Mutating a nanobody against a bacterial nucleotidyltransferase domain protein

The target is a bacterial polymerase beta nucleotidyltransferase domain-containing protein.

Target sequence: MDIGLSLKQLNRIIEALEQFENIKKAIVFGSRAKGNHKNGSDIDIAVIAEELDFRKICQIGSRLDDLDLPYKVDIVDYNAISNKELKEHIDRVGISLFTRIDTKI

Starting nanobody, numbered sequentially along the chain: QVQLVESGGGLVQPGGSLRLSCVDSRSISSFFIPNWYRQAPGKERELVAALFDENFTAVADSVKGRFTISRDNAKNTVYLQMRDLKPEDTAVYYCNLRVRVRGLPDPWGQGTQVTVSS

Folding the sequences together gives this model.
């Protein structure tokens, strides 16, 4: 499956998100996760995080904008999604970019 | 005990193939995203492959079509299949699960040397 991003671009997104200690998981969804995106499509990312509010969402978005990717990266709070169909889409076709744990394995 | 042990490197002629192995003694590789990195002399370590899930892997542009990352969860092993090897692929290759515990990354292993030379 190809989501239209290079490994370098994916890694830069992952590294930026990893700077936010409260993010536990980041999931690509939407057209890129389905493999039917067009050139220039937005990158839709759902984050699962502790204590996420509007300010933190904006900080995450700003950090991703600073990567100067040729695409807009849209961040949504997974736990704040009220649309059942959207949540089911993410659960079924979403591609996890990373997962963080709090305890030593 | 060592968390990750890389093996399978060696000396190979251009156009040859190697399969690198990364044995995960913690038995956690199925829960994380395995990555392969490489570092050539005098260069920075670079990411060459990642396995996000069984249906989604990505490789660096320089090795696209030639390298494949996979894993065998029953053996706690991650593989890097390398084909059509070129002199520029010469490097020490490392695997890493990119585990983050309290924000701390996993340490690097010793790696395995791949040398492509005529």
């Amino acid at each position: 499956m190809d989501i239209g991003l290079s490994l370098k671009q994916l890694n830069r997104i992952i590294e930026a998100l990893e700077q936010f200690e409260n993010i536990k998981k980041a999931i690509v969804f939407g057209s890129r996760a389905k493999g039917n995106h067009k050139n220039g499509s937005d990158i839709d990312i759902a984050v699962i995080a502790e204590e996420l509010d509007f300010r933190k969402i904006c900080q995450i978005g700003s950090r991703l904008d600073d990567l100067d990717l040729p695409y807009k990266v849209d961040i949504v709070d997974y736990n704040a999604i009220s649309n059942k169909e959207l949540k089911e889409h993410i659960d079924r076709v979403g591609i996890s970019l990373f997962t963080r744990i709090d305890t030593k394995i | 005990q060592v968390q990750l042990v890389e093996s399978g490197g060696g000396l190979v002629q251009p156009g040859g193939s190697l399969r690198l192995s990364c044995v995960d003694s913690r038995s956690i590789s199925s829960f994380f995203i395995p990555n392969w990195y490489r570092q050539a002399p005098g260069k920075e370590r670079e990411l060459v492959a990642a396995l996000f899930d069984e249906n989604f892997t990505a490789v660096a542009d320089s090795v696209k079509g030639r390298f494949t990352i996979s894993r065998d969860n029953a053996k706690n092993t991650v593989y890097l299949q390398m084909r059509d090897l070129k002199p520029e692929d010469t490097a020490v290759y490392y695997c890493n699960l990119r585990v983050r515990v309290r924000g701390l990354p996993d340490p690097w292993g010793q790696g395995t040397q791949v040398t492509v030379s005529s």

All structures and binding effects described here are computed predictions, not laboratory measurements.

Step 1. In the binder's CDR1, Phe32 rests on target Ile101 and Ile105, and Ile33 on target Ser96 and Leu97. Do Phe32 to Leu and Ile33 to Leu together compromise binding? Prediction: They don't; they strengthen it, and the double mutant becomes the baseline. Leu32 makes no lasting contact, while Leu33 lies against target Ser96 and Phe98. Binder Arg98 trades target Asn11 and Glu18 for Phe98 and the Leu97 backbone. A better fit along this target strand may explain the gain, though neither mutation can be credited alone.

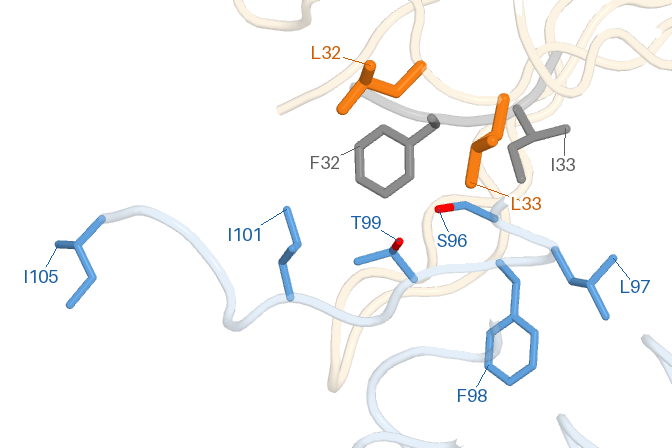
Phe32 to Leu and Ile33 to Leu, with old side chains gray, new ones orange, and target residues including Ser96, Phe98 and Ile101 blue. The close-ups each come from a single predicted structure, whose polar contacts are dashed; some don't hold up in repeat predictions, and the text doesn't count them.

Step 2. Binder Phe52, in CDR2, sits among target Leu10, Ile95 and Leu97. Is it true that Phe52 to Asp binds more poorly than the baseline? Prediction: Yes, far more poorly. The binder cannot be reliably placed on the target, probably because a short, charged side chain suits this hydrophobic patch badly.

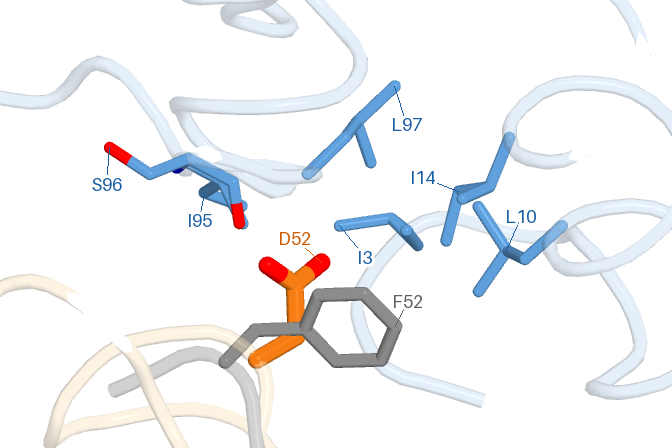
Phe52 to Asp, overlaid on the earlier pose, with target Leu10, Ile95 and Leu97.

Step 3. Binder Leu33 contacts target Ser96 and Phe98, and Val101 in CDR3 contacts target Ile101 and Thr103. True or false: Leu33 to Phe with Val101 to Ala would cost some binding? Prediction: True, much of it. The binder shifts, Phe33 keeps only target Phe98, and Ala101 has no stable partner. Extra bulk at 33, lost packing at 101, or both could be responsible.

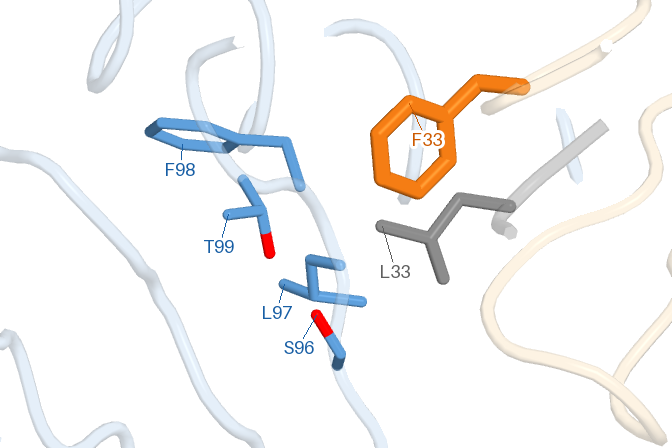
Leu33 to Phe beside target Ser96, Leu97, Phe98 and Thr99.

Step 4. Binder Arg100, in CDR3, forms a salt bridge with target Glu18, lies against target Arg100, and pairs its backbone with target Thr99 and Ile101. What's the binding verdict on Arg100 to Tyr? Prediction: Favorable, with stronger binding, so the mutation joins the baseline. Tyr100 keeps the packing and backbone pairing, hydrogen bonds to target Glu18, and also reaches target Phe98. The ring likely adds nonpolar contact while removing a positive charge from beside the target's arginine.

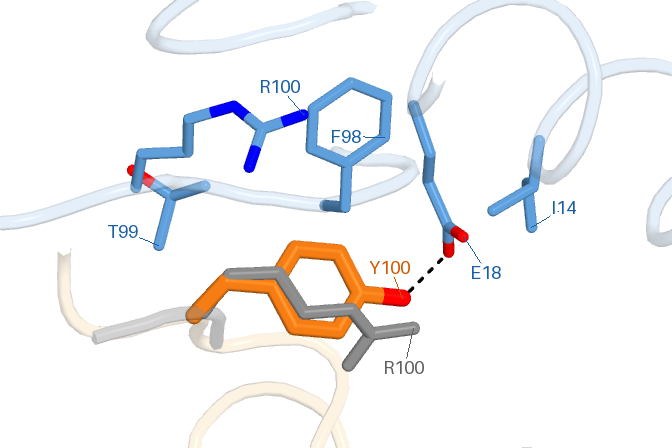
Binder Arg100 to Tyr among target Glu18, Phe98 and Arg100.

Step 5. Binder Phe52 now nestles among target Leu10, Ile14, Ile95 and Leu97. Is Phe52 to Tyr likely to gain or lose affinity? Prediction: Likely to lose a great deal. No dependable binding arrangement emerges. Only a hydroxyl is added, which suggests that the patch lacks the room or the polar partner to accept it.

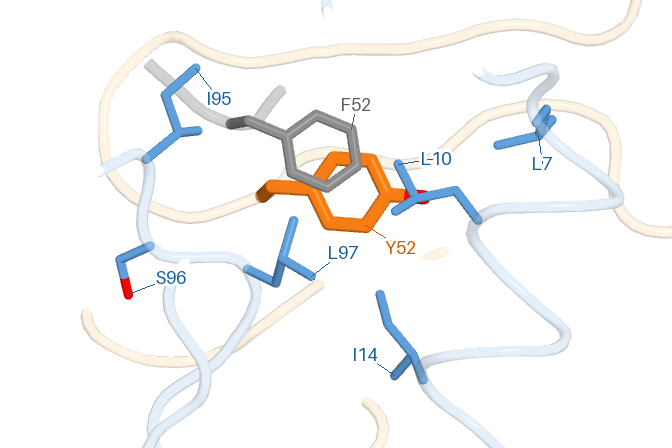
Phe52 to Tyr with target Leu10, Ile14, Ile95 and Leu97.

Step 6. Binder Phe56 shares that patch with Phe52, touching target Ile3, Leu10 and Ile95. Does Phe52 to His with Phe56 to Tyr compromise binding? Prediction: Yes, severely, and the binder's position becomes uncertain. Both CDR2 side chains stay aromatic but grow more polar, so aromatic character alone seems insufficient here. Their separate effects are unknown.

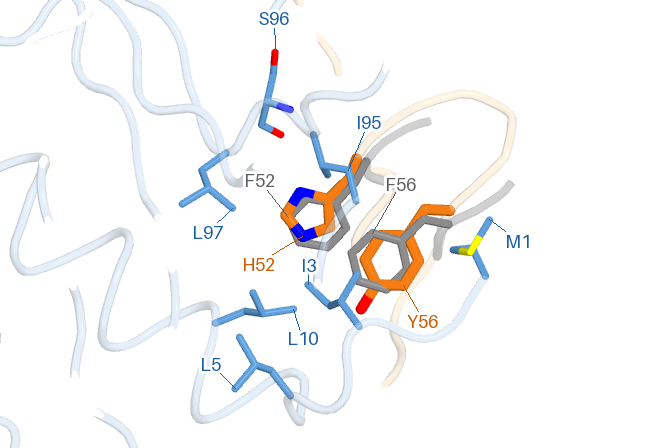
Phe52 to His and Phe56 to Tyr, overlaid on the earlier pose, with target Ile3, Leu10 and Ile95.

Step 7. Binder Tyr100 lies against target Glu18, Phe98 and Arg100. Would a colleague be right that Tyr100 to Ser binds more poorly than the baseline? Prediction: Yes, by a wide margin. The binder moves, and Ser100 only grazes target Arg100. Even the backbone hydrogen bonds at this position vanish, suggesting that the large side chain helps hold the loop in place.

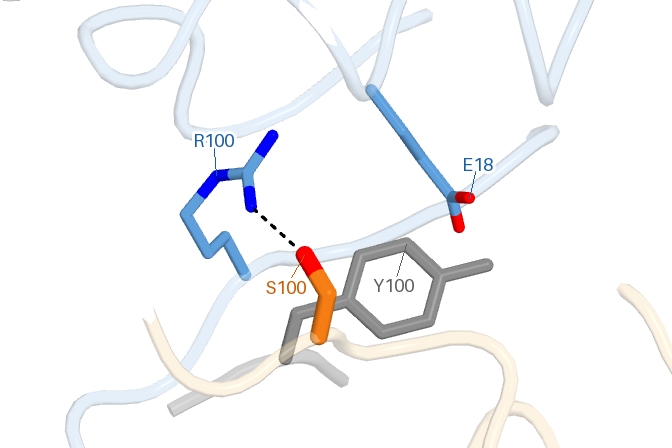
Tyr100 to Ser near target Glu18 and Arg100, with the old binder overlaid on the new pose.

Step 8. Binder Tyr100 both hydrogen bonds to target Glu18 and covers target Phe98. True or false: Tyr100 to Val would cost some binding? Prediction: True, and the loss is large. Val100 still meets target Glu18 and Arg100, but loses Phe98 and the hydrogen bonds to Glu18 and Thr99. A short hydrophobic side chain apparently cannot span this site.

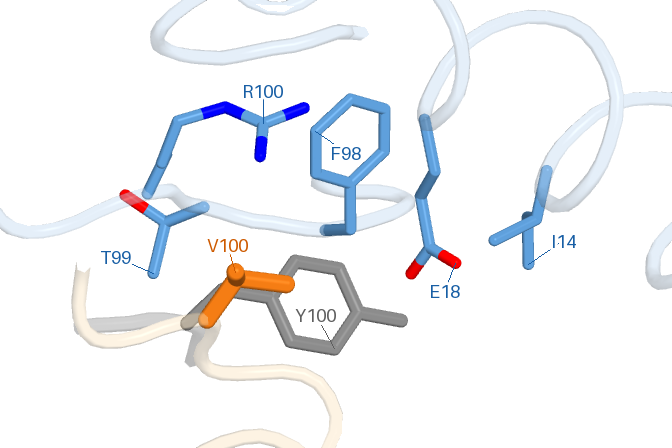
Tyr100 to Val with target Glu18, Phe98 and Arg100.

Step 9. Binder Ala50, in CDR2, just brushes target Leu7. What's the verdict on Ala50 to Ser? Prediction: Unfavorable, with much weaker binding. Ser50 brushes Leu7 too, so its own contacts don't explain the drop. Binder Leu33 loses target Ser96 and binder Phe52 loses target Ile95, so the hydroxyl may unsettle the surrounding packing.

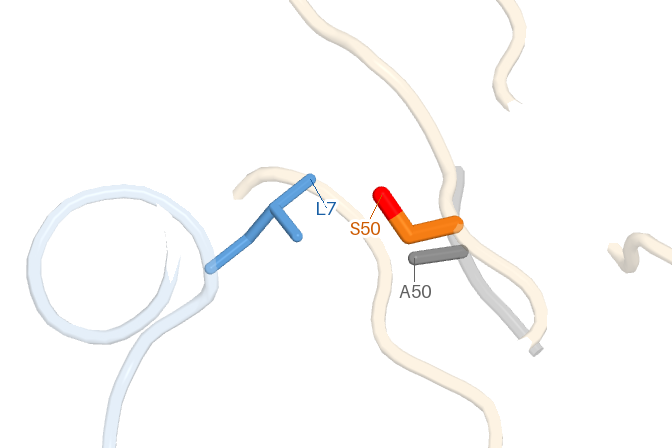
Ala50 to Ser beside target Leu7.

Step 10. Binder Asn55, in CDR2, bonds backbone to backbone with target Met1, while Leu104 in CDR3 skims target Thr103. Is Asn55 to Tyr with Leu104 to Pro likely to gain or lose affinity? Prediction: Likely to lose heavily. Tyr55 gives up the backbone bond, Pro104 only skims target Lys104, and binder Tyr100 and Arg102 lose hydrogen bonds to target Glu18 and Glu21, respectively. Proline may distort CDR3, but either mutation could contribute.

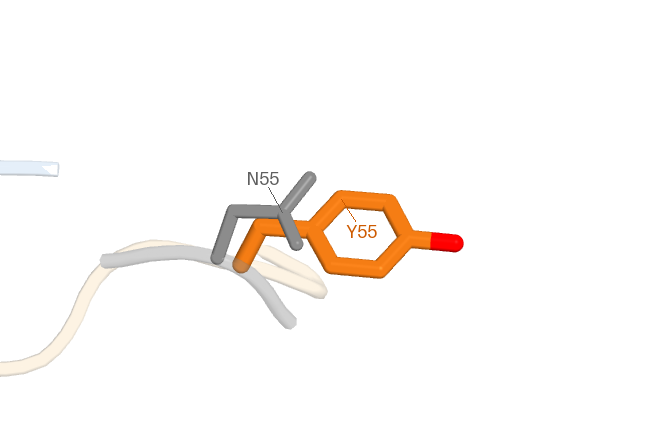
Asn55 to Tyr, with no target residue near enough to be drawn.

Step 11. Binder Arg102, in CDR3, forms salt bridges with target Glu50 and Asp102 and bonds to the backbones of target Glu21 and Ile101. Does Arg102 to Asn compromise binding? Prediction: Yes, greatly. Asn102 keeps the Ile101 bond and hydrogen bonds to target Thr103, but this apparently cannot replace a long, positive side chain among acidic residues.

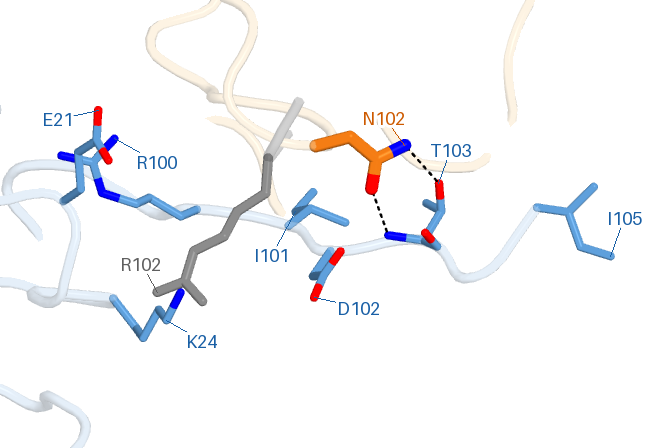
Arg102 to Asn with target Glu21, Ile101, Asp102 and Thr103.

Step 12. Binder Tyr100 sets its ring on target Phe98 and its backbone along target Thr99 and Ile101. Is it true that Tyr100 to Ala binds more poorly than the baseline? Prediction: Yes, much more poorly. Ala100 makes only faint contact with target Arg100 and Ile101. As with serine, the backbone pairing seems to need support from a larger side chain.

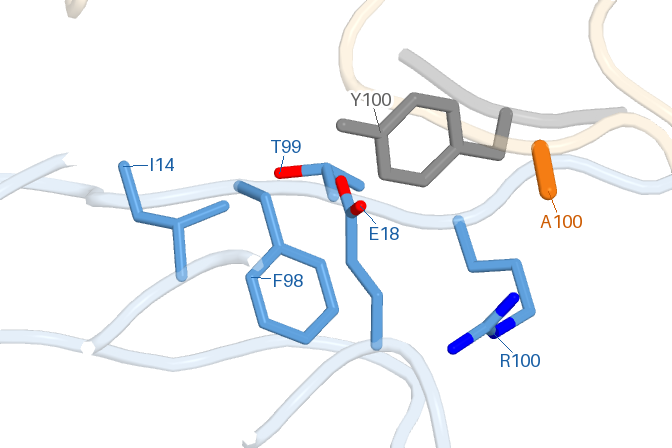
Tyr100 to Ala with target Glu18, Phe98, Thr99 and Arg100.

Step 13. Binder Val101 fits against target Ile101 and Thr103. True or false: Val101 to Leu would cost some binding? Prediction: True, a great deal. Leu101 keeps only Ile101, and neighboring binder Arg102 lets go of target Glu21 and Asp102. Valine's compact, beta-branched shape favors an extended backbone and may help aim the arginine.

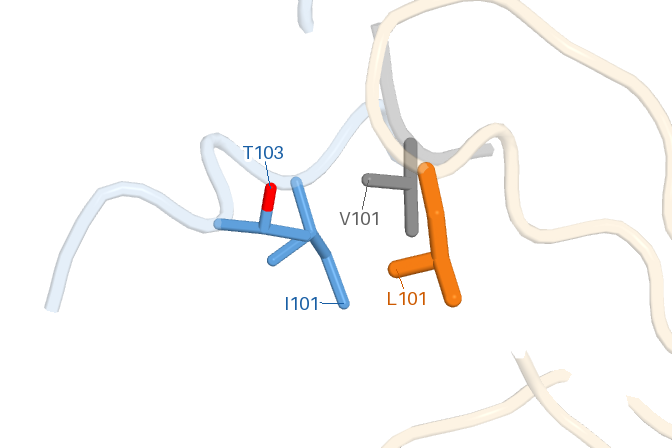
Val101 to Leu beside target Ile101 and Thr103.

Step 14. Binder Tyr100 and Val101 together contact target Glu18 and much of the stretch from Phe98 to Thr103. What's the verdict on Tyr100 to Ser with Val101 to Ser? Prediction: Unfavorable, with far weaker binding. The binder repositions, leaving Ser100 just within reach of target Gln19 and Ser101 without a regular partner. Small polar residues probably offer too little to anchor CDR3, and the mutation at 100 is already costly alone.

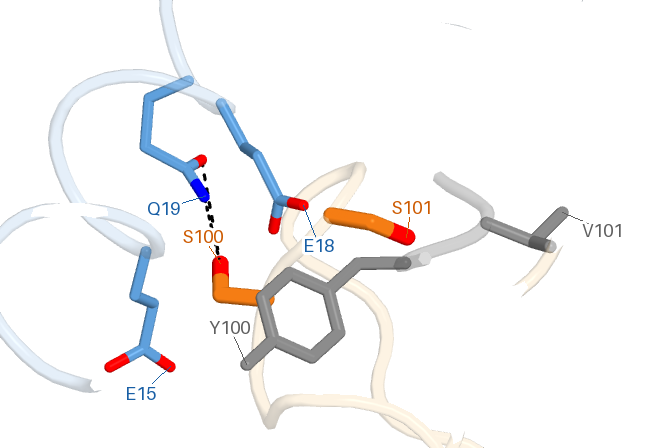
Tyr100 to Ser and Val101 to Ser near target Glu15, Glu18 and Gln19, with the old binder overlaid on the new pose.

Step 15. Binder Leu33 leans on target Ser96 and Phe98. Is Leu33 to Asn likely to gain or lose affinity? Prediction: Likely to lose it, though less sharply than in the preceding step. Asn33 hydrogen bonds to the backbone of target Leu97, and binder Asp53 to target Ser96. These polar contacts seem not to repay the lost packing and the backbone bonds that binder Asn55 and Arg98 give up.

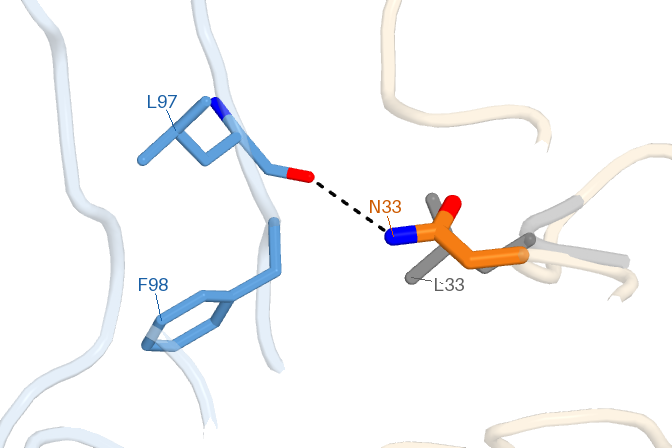
Leu33 to Asn near target Leu97 and Phe98, with the old binder overlaid on the new pose.

Step 16. Binder Phe56 covers target Ile3, Leu10 and Ile95, while binder Arg102 pairs with target Glu50 and Asp102. Does Phe56 to Ala with Arg102 to Phe compromise binding? Prediction: Yes, drastically, and no trustworthy complex results. Removing hydrophobic bulk and a positive charge together plausibly weakens both the CDR2 and CDR3 footholds.

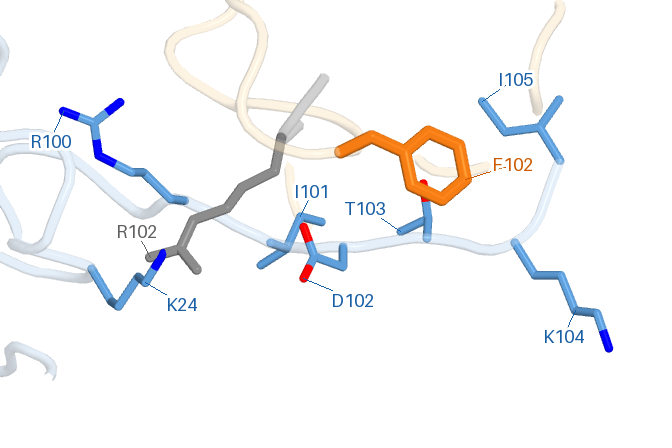
Arg102 to Phe with target Lys24, Ile101 and Asp102.

Step 17. Binder Asn55 bonds to the backbone of target Met1, and binder Val101 touches target Ile101 and Thr103. Would a colleague be right that Asn55 to Ala with Val101 to Asn binds more poorly? Prediction: Yes, far more poorly. Ala55 loses Met1, and Asn101 only grazes valine's partners. Asparagine may support the CDR2 turn yet be too polar for position 101, although this step cannot separate those effects.

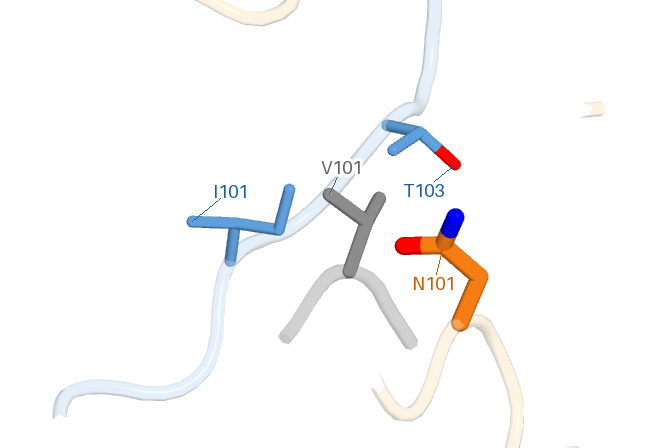
Val101 to Asn beside target Ile101 and Thr103.

Step 18. Binder Tyr100 hydrogen bonds to target Glu18, and binder Arg102 reaches target Glu50 and Asp102. True or false: Tyr100 to Phe with Arg102 to His would cost some binding? Prediction: True, and the cost is steep. Phe100 loses the Glu18 hydrogen bond and its contact with target Phe98, while the shorter, mostly neutral His102 forms no salt bridge. With both changed, the value of the tyrosine hydroxyl remains uncertain.

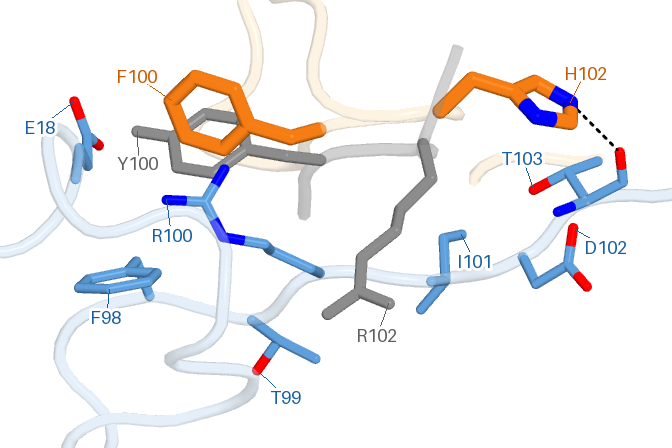
Tyr100 to Phe and Arg102 to His with target Glu18, Phe98 and Asp102.

Step 19. Binder Arg98, in CDR3, lies on target Phe98 and bonds to the backbones of target Leu97 and Thr99, while binder Arg102 engages target Glu50 and Asp102. What's the verdict on Arg98 to Ala with Arg102 to Lys? Prediction: Unfavorable, with much weaker binding and no well-defined placement. Lysine keeps the charge at 102, so the cause may be the missing side chain at 98, the loss of arginine's hydrogen-bonding geometry at 102, or both.

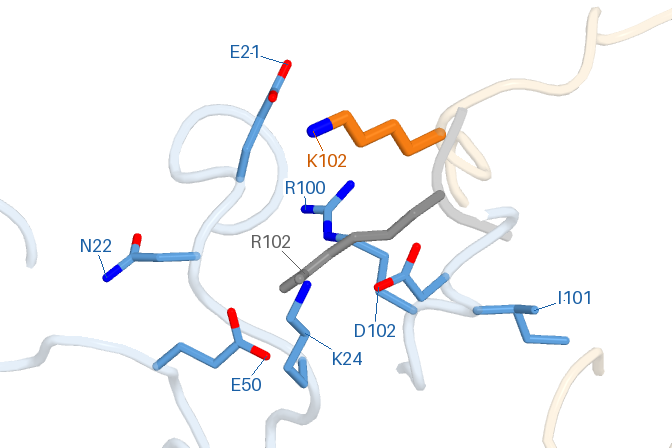
Arg102 to Lys with target Glu21, Glu50 and Asp102.

The best design overall is the baseline from step 4, carrying Phe32 to Leu, Ile33 to Leu and Arg100 to Tyr. It is predicted to bind better than the starting nanobody, with moderate confidence in the modelled interface.

Final sequence: QVQLVESGGGLVQPGGSLRLSCVDSRSISSFLLPNWYRQAPGKERELVAALFDENFTAVADSVKGRFTISRDNAKNTVYLQMRDLKPEDTAVYYCNLRVYVRGLPDPWGQGTQVTVSS

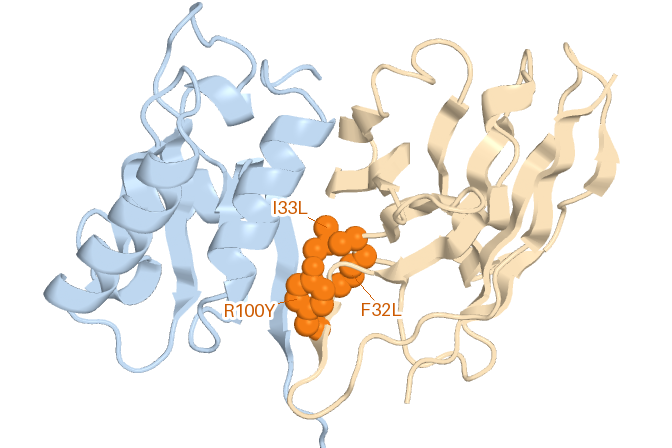
The final complex, with the target pale blue, the binder pale orange, and side chains that differ from the start as orange spheres.

Against this target, the predictions favor a binder that covers a hydrophobic patch and runs CDR3 along the adjoining strand. The patch, formed by target Ile3, Leu10, Ile14, Ile95 and Leu97, suits the nonpolar rings of binder Phe52 and Phe56. Binder Leu47 and Ala58, never varied here, add contact with target Leu7. Leucines at binder positions 32 and 33 are favored as a pair, with Leu33 touching the strand.

In CDR3, the predictions favor keeping Arg98 along the target backbone, Tyr100 to span target Glu18 and Phe98, a compact Val101 against target Ile101 and Thr103, and Arg102 to reach target Glu50 and Asp102. They argue against added polarity at binder positions 33, 50 and 52, small side chains at 100, leucine at 101, and a short neutral residue at 102. Even an extra hydroxyl at 50 or 52 is expected to cost much of the binding.